User: What chemical problem does this site on the bacterial plastocyanin-like domain-containing protein pose for a minibinder?

Reply: The site mixes strands, loops and short helices, with hydrophobic side chains lying among charged ones. A binder has to cover the greasy parts while giving partners to the charges and backbone groups it takes away from water. The structures here, and the effect of each sequence change, are inferred by computation rather than measured.

User: These are the sequences.

Target: MSLYPQQSFELTQSLNQCGQVPIGAQFDGKKFSEVTGPIHFEKDERLRLILINDTMMEHPIHLHGMWMELENGQGELIPRKHTVNVKPGERVSALITADAEGSWAFHCHLLYHMDAGMFRVVQVS

Starting binder: QIYYRYAFAVDGKEFLVDENGNIHRIGPEGRVEPVSRSKLSPSELLEIKERKKNAPKGRIEVYEKPKDGDETTYFITLREDNDNQ

Each round makes substitutions in the best binder so far, the parent sequence. What does L78R, in the binder's sixth strand, do?

Reply: It is predicted to impair binding. Binder L78 makes backbone hydrogen bonds with target I52 and D54 and packs against target N53, H59, I61 and M118. With arginine, the complex has no reliable pose. A long, charged side chain probably fits poorly in this partly hydrophobic spot.

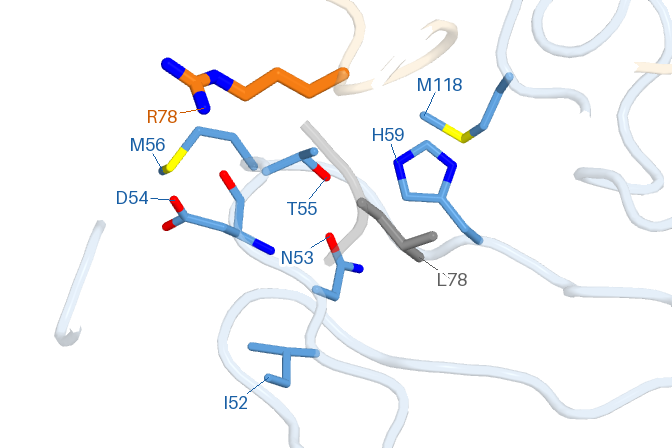
Close-up of L78R with target I52, D54, H59 and M118, showing the old side chain in gray, the new one in orange and target residues in blue. Dashes in these pictures mark polar contacts in a single prediction; the text follows the consensus of the predictions, so the two can differ.

User: What about K67R in a loop, with Y74W in the sixth strand?

Reply: The pair is expected to hurt. Binder K67 has no stable contact, but Y74 rests against target I39, F41 and L47, hydrogen-bonds to the backbone of target H40, and pairs its own backbone with target R48 and I50. The variant cannot be placed with confidence. Tryptophan's bulk and missing hydroxyl are plausible causes, though K67R may contribute.

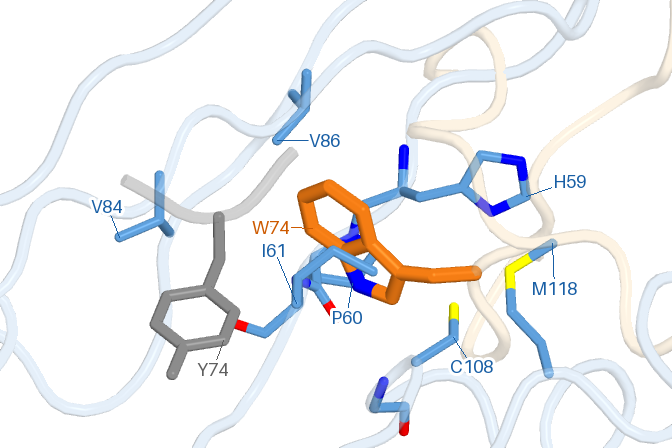
Close-up of Y74W with target H59, I61, V84 and M118.

User: And Y63F in the fifth strand, with F75W in the sixth?

Reply: This variant comes out behind in the prediction. Binder Y63 only grazes target Q26 and F32, while F75 lies against target I50. No dependable pose remains to show whether the lost hydroxyl or the larger ring matters more.

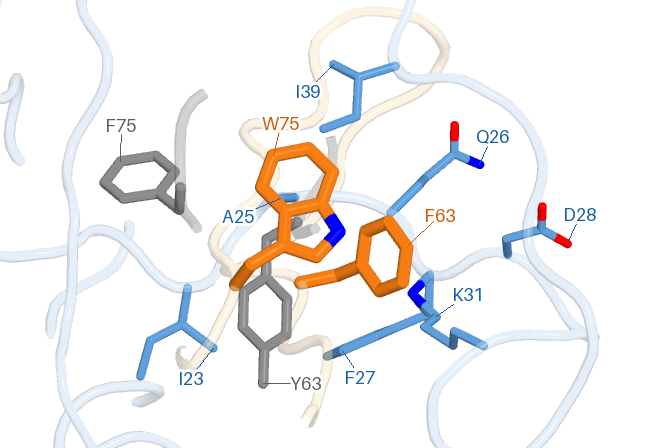
Close-up of F75W and Y63F with target Q26, F27, K31 and I39.

User: How does P56A, in the loop before the fifth strand, fare?

Reply: It is predicted to be advantageous, and it enters the parent sequence. The proline brushes target A116 and G117, and the alanine brushes target S33 and A116. Elsewhere, binder Y74 gains packing against target L49. Such light local contacts explain little, but removing the proline ring may let the neighboring backbone settle more comfortably.

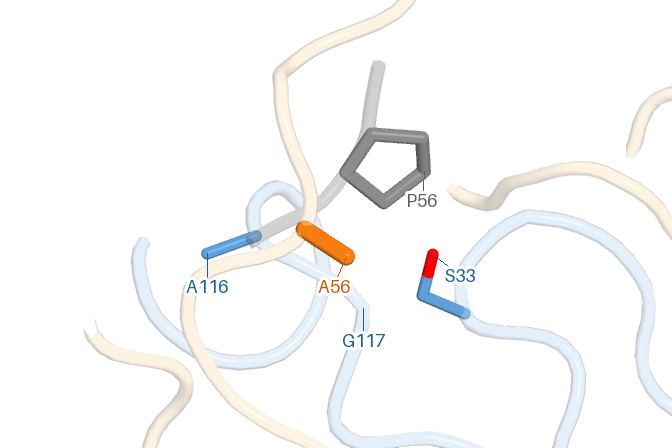
Close-up of P56A with target S33, A116 and G117.

User: What does N82P do, in the loop near the binder's C terminus?

Reply: It is expected to hurt in this parent sequence. Binder N82 has no lasting contact with the target, yet the proline variant lacks a trustworthy pose. Proline restricts the backbone, but the contacts offer no explanation.

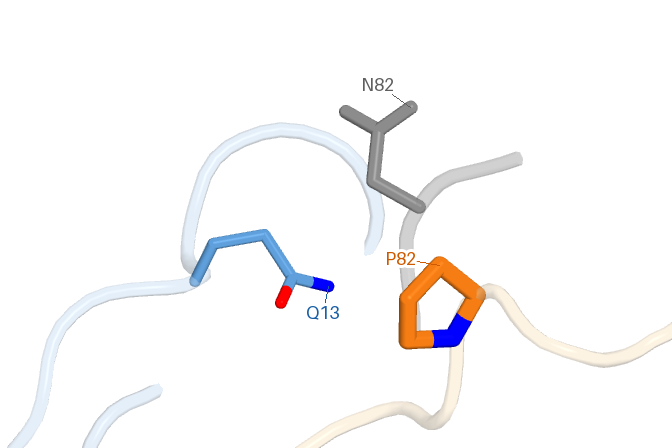
Close-up of N82P with target Q13.

User: And K52H, in the binder's helix?

Reply: It is predicted to be very damaging. Binder K52 also has no steady partner on the target, and with histidine the placement becomes uncertain. The cause may lie within the binder, since no lost contact of the lysine accounts for it.

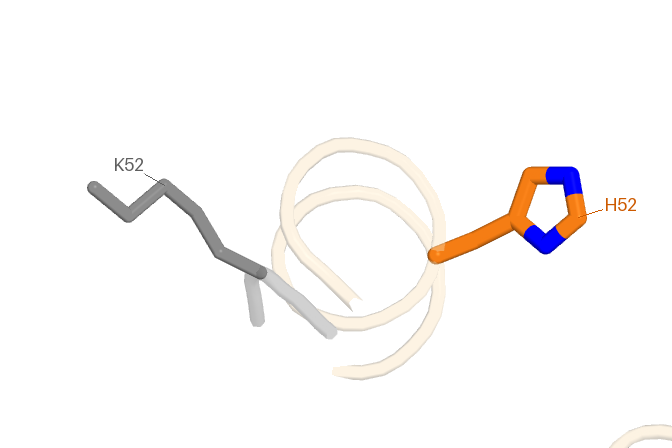
Close-up of K52H, with no target residue near enough to be drawn.

User: What happens with G58Y and R59Y in the fifth strand, plus D81Y just past the sixth?

Reply: Together they are predicted to improve binding greatly, and all three are carried forward. Binder G58 offers only a backbone hydrogen bond to target A116. Y58 keeps that bond and adds packing against target T55, H59, H113 and M118. Binder R59 skims target K31, G117 and M118, whereas Y59 leans on target F32. Binder D81 has no steady contact, but Y81 hydrogen-bonds to the backbone of target F32.

The pose shifts too, bringing binder R5 against target E34 and binder T77 against target I52. The rings probably help by covering surface left open before, though no single tyrosine can be given the credit.

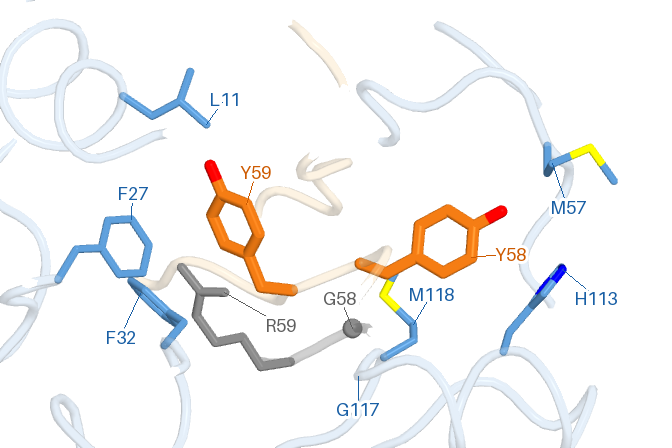
Close-up of G58Y and R59Y with target F32, H113, G117 and M118.

User: How about Y3Q near the N terminus, A7G in the first strand and I76K in the sixth?

Reply: That combination falls far behind in the prediction. Binder Y3 covers target T36 and G37, and A7 sits against target M114 and F119. Binder I76 packs with target L49, L51 and F106 while its backbone pairs with target I50 and I52. The variant has no credible pose. Burying lysine among hydrophobic residues is a likely cost, but the other two substitutions also remove packing surface.

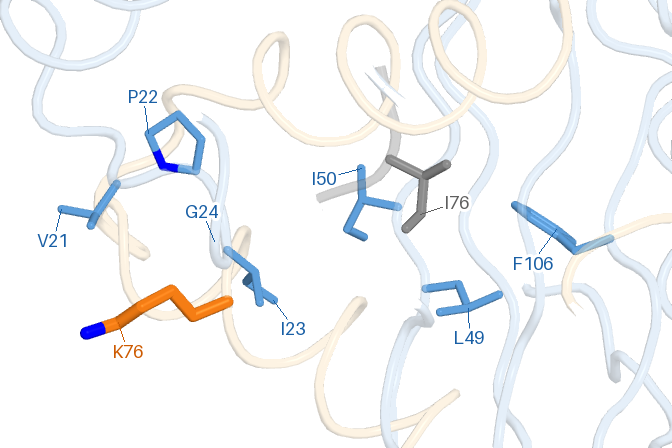
Close-up of I76K with target I23, L49, I50 and F106.

User: What if K52L in the helix is combined with N82P?

Reply: The pair is expected to help, and both join the parent sequence. Binder L52 lightly touches target L11, where the lysine had no steady contact, and P82 remains without a partner. The pose moves: binder Y3 gains target S33, binder F8 gains target D115, binder R5 trades target E34 for F32, and binder Y59 leaves target F32.

Leucine suits helices and hydrophobic neighbors better than histidine does, which could explain their different outcomes. However, N82P comes out behind on its own in an earlier parent sequence, so either the leucine offsets it or its effect depends on the background.

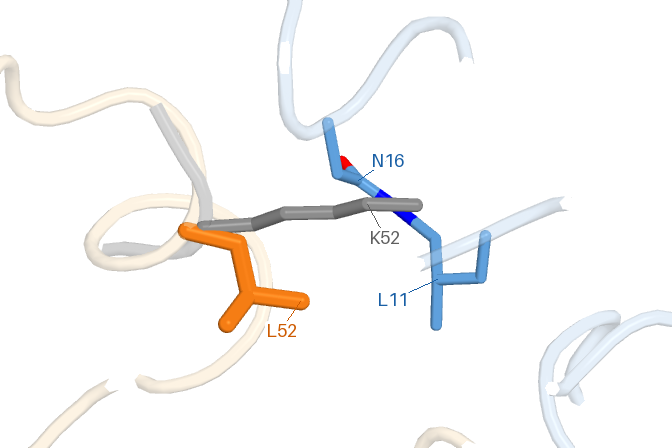
Close-up of K52L with target L11 and N16.

User: What about Y6K in the first strand, with R51K in the helix?

Reply: They are predicted to be tolerated, with no real gain, so the parent sequence stays. Binder Y6 just reaches target F119, and K6 just reaches target D115 and F119. Binder K51 keeps the arginine's salt bridge with target D115, suggesting that either positive side chain can serve.

As the pose shifts, binder Y3 trades target S33 for V35, binder Y4 pairs backbones with target T36, and binder E71 meets target R46. Binder R5 and Y59 lose target F32 and V35, respectively, so gains and losses may cancel.

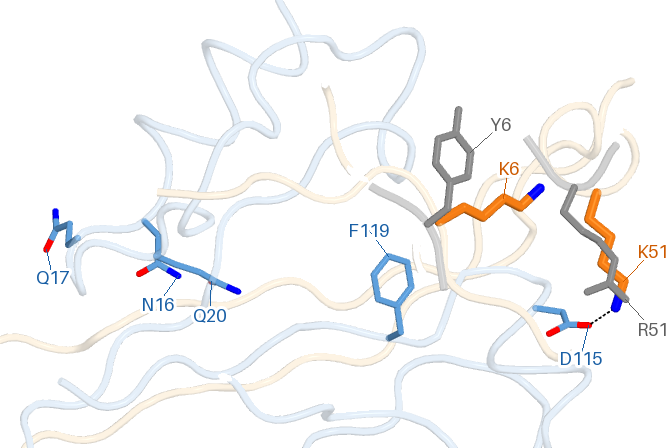
Close-up of Y6K and R51K with target Q17, D115 and F119.

User: And A9V with E14T, in the first and second strands?

Reply: These are predicted to impair binding severely. Binder A9 and E14 each make only glancing contact with target L111 and M114, and the variant has no reliable pose. Both new side chains branch close to the backbone and might crowd this spot, but such slight contacts leave the cause unclear.

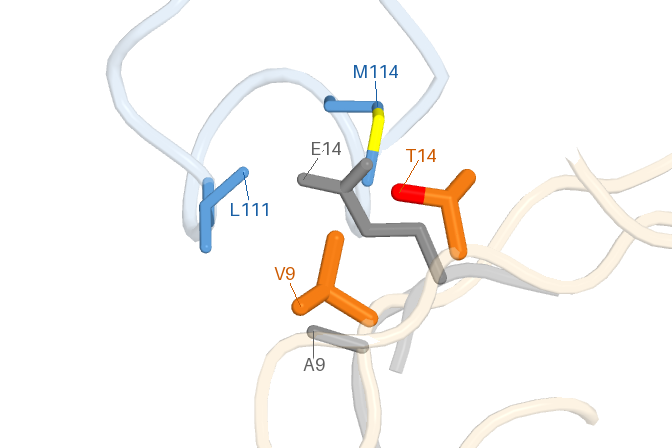
Close-up of A9V and E14T with target L111 and M114.

User: How does A9N fare alongside I76L?

Reply: It is expected to hurt badly. Binder A9 lies at the edge of target L111 and M114, and I76 nestles against target L49, L51 and F106. The variant's placement is uncertain. Leucine keeps the hydrophobicity but changes the shape, while asparagine, like valine, is larger than alanine. Position 9 may be short of room, although neither substitution is tested alone.

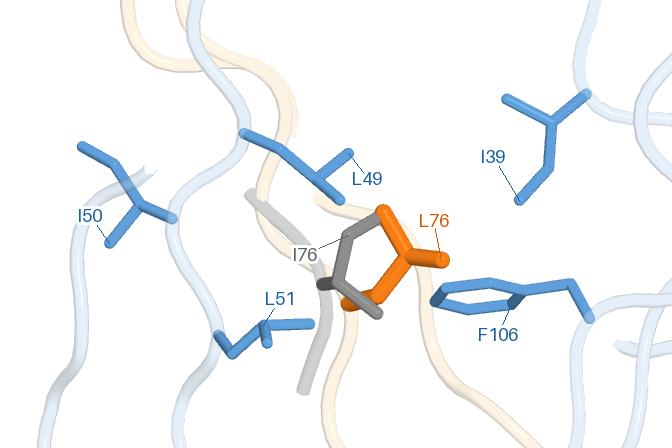
Close-up of I76L with target I39, L49, L51 and F106.

User: What does A56W do, back in the loop before the fifth strand?

Reply: It comes out behind in the prediction. Binder A56 grazes target A116, whereas tryptophan packs against target V21 and F32, so added contact does not guarantee a gain. Since alanine also outperforms proline, this loop may prefer a small residue that leaves its backbone unconstrained.

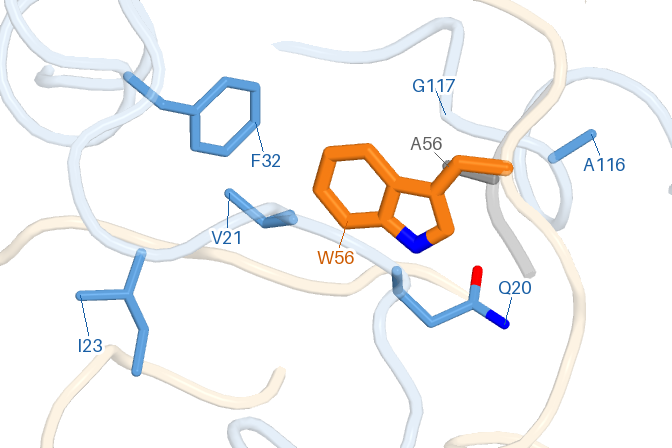
Close-up of A56W with target V21, F32, A116 and G117.

User: And R79M, in the sixth strand?

Reply: It is predicted to be highly damaging. Binder R79 forms a salt bridge with target D54, which neutral methionine cannot replace, and M79 rests on target Q26 instead. Binder Y59 also loses target V35, and binder E61 loses target K30. This single substitution suggests that the charge pair helps hold the surrounding interface in place.

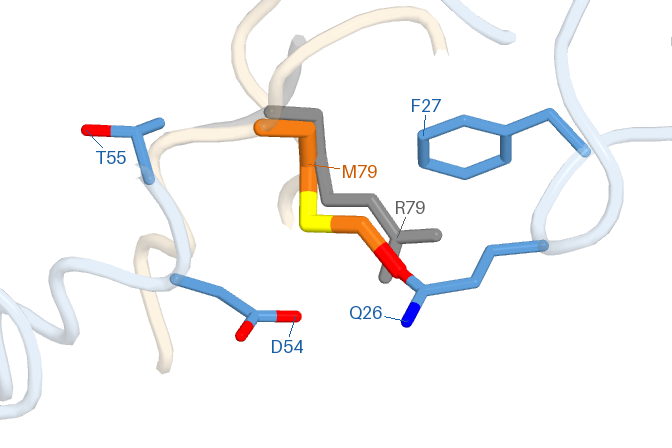
Close-up of R79M with target Q26, F27, D54 and T55.

User: What about L52N in the helix, with T73W and L78T in the sixth strand?

Reply: The three are expected to hurt a great deal. Binder L52 brushes target L11, T73 lies against target R48, and L78 packs with target N53, H59, I61 and M118. No dependable pose survives. Threonine is shorter and more polar than leucine, so, like arginine, it may suit position 78 poorly. The bulky tryptophan or the helix-disfavoring asparagine could also be responsible.

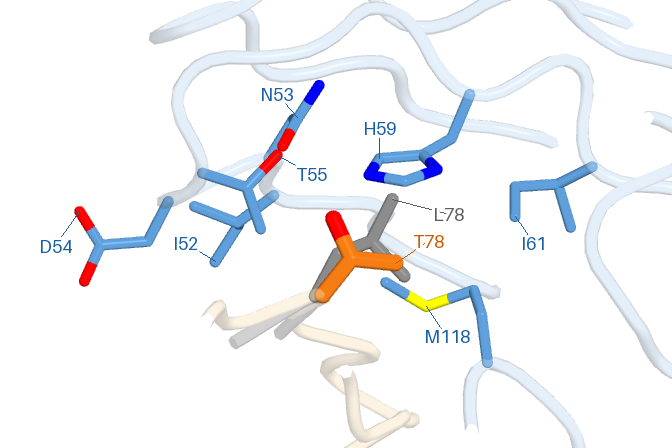
Close-up of L78T with target N53, H59, I61 and M118.

User: How does R31K in the fourth strand fare with Y74W?

Reply: This pair comes out far behind in the prediction. Binder K31 keeps the arginine's hydrogen bond to the backbone of target E101 and its packing on target W104. Binder W74 retains the strand pairing and its contacts with target I39 and F41, but it swaps target L47 for L49 and loses the hydrogen bond to target H40. The pose also shifts. Both variants containing Y74W fall behind, which points toward tryptophan without isolating it.

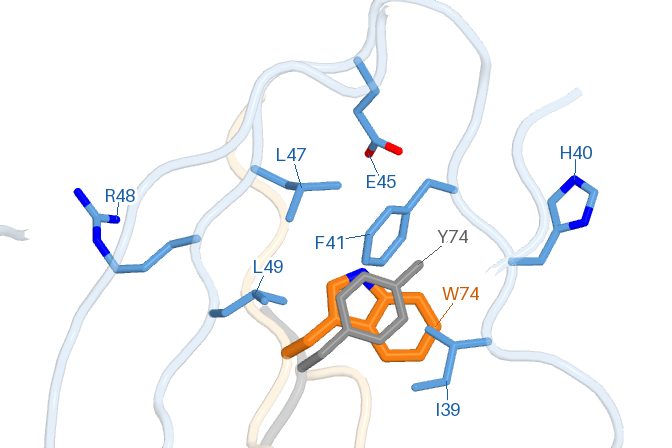
Close-up of Y74W with target I39, H40, F41, L47 and L49.

User: Which design is best overall?

Reply: It is the parent sequence carrying K52L, P56A, G58Y, R59Y, D81Y and N82P. It is predicted to bind far better than the starting design, and its modelled interface is confident.

Final binder: QIYYRYAFAVDGKEFLVDENGNIHRIGPEGRVEPVSRSKLSPSELLEIKERLKNAAKYYIEVYEKPKDGDETTYFITLREYPDNQ

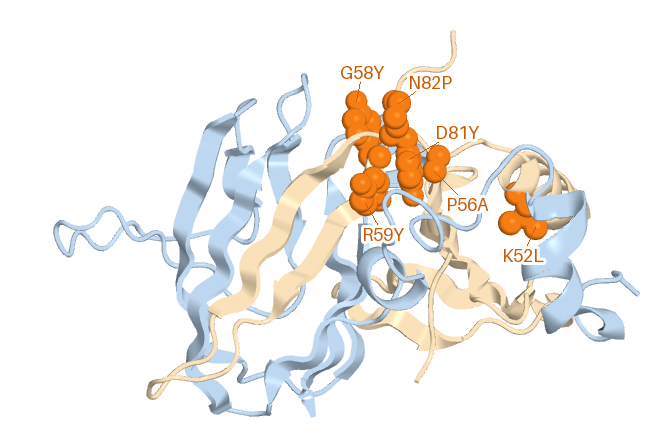
The whole final complex, with the target in pale blue, the binder in pale orange and the side chains that differ from the start as orange spheres.

User: So what does this target want from a binder?

Reply: The predictions favor a strand whose backbone pairs with target R48, I50, I52 and D54. Along it, they favor tyrosine at binder position 74, reaching target H40, and aliphatic side chains at 76 and 78, against target L49, L51, F106, I61 and M118. Binder V32 and I60 add hydrophobic packing around target W104 and F119, though neither is varied.

Positive side chains appear to suit the target's aspartates, with arginine at binder position 79 for D54 and arginine or lysine at 51 for D115. Tyrosines at binder positions 58, 59 and 81 are favored as a group, ending up against target H113 and M118, V35, and F27, respectively. Alanine is preferred at binder position 56, as is leucine at 52 alongside proline at 82.

The clearest things to avoid in the binder, according to single substitutions, are methionine in place of R79, histidine at 52, arginine at 78 and tryptophan at 56. Combined substitutions also argue, less directly, against tryptophan at 74, replacing I76 and enlarging A9.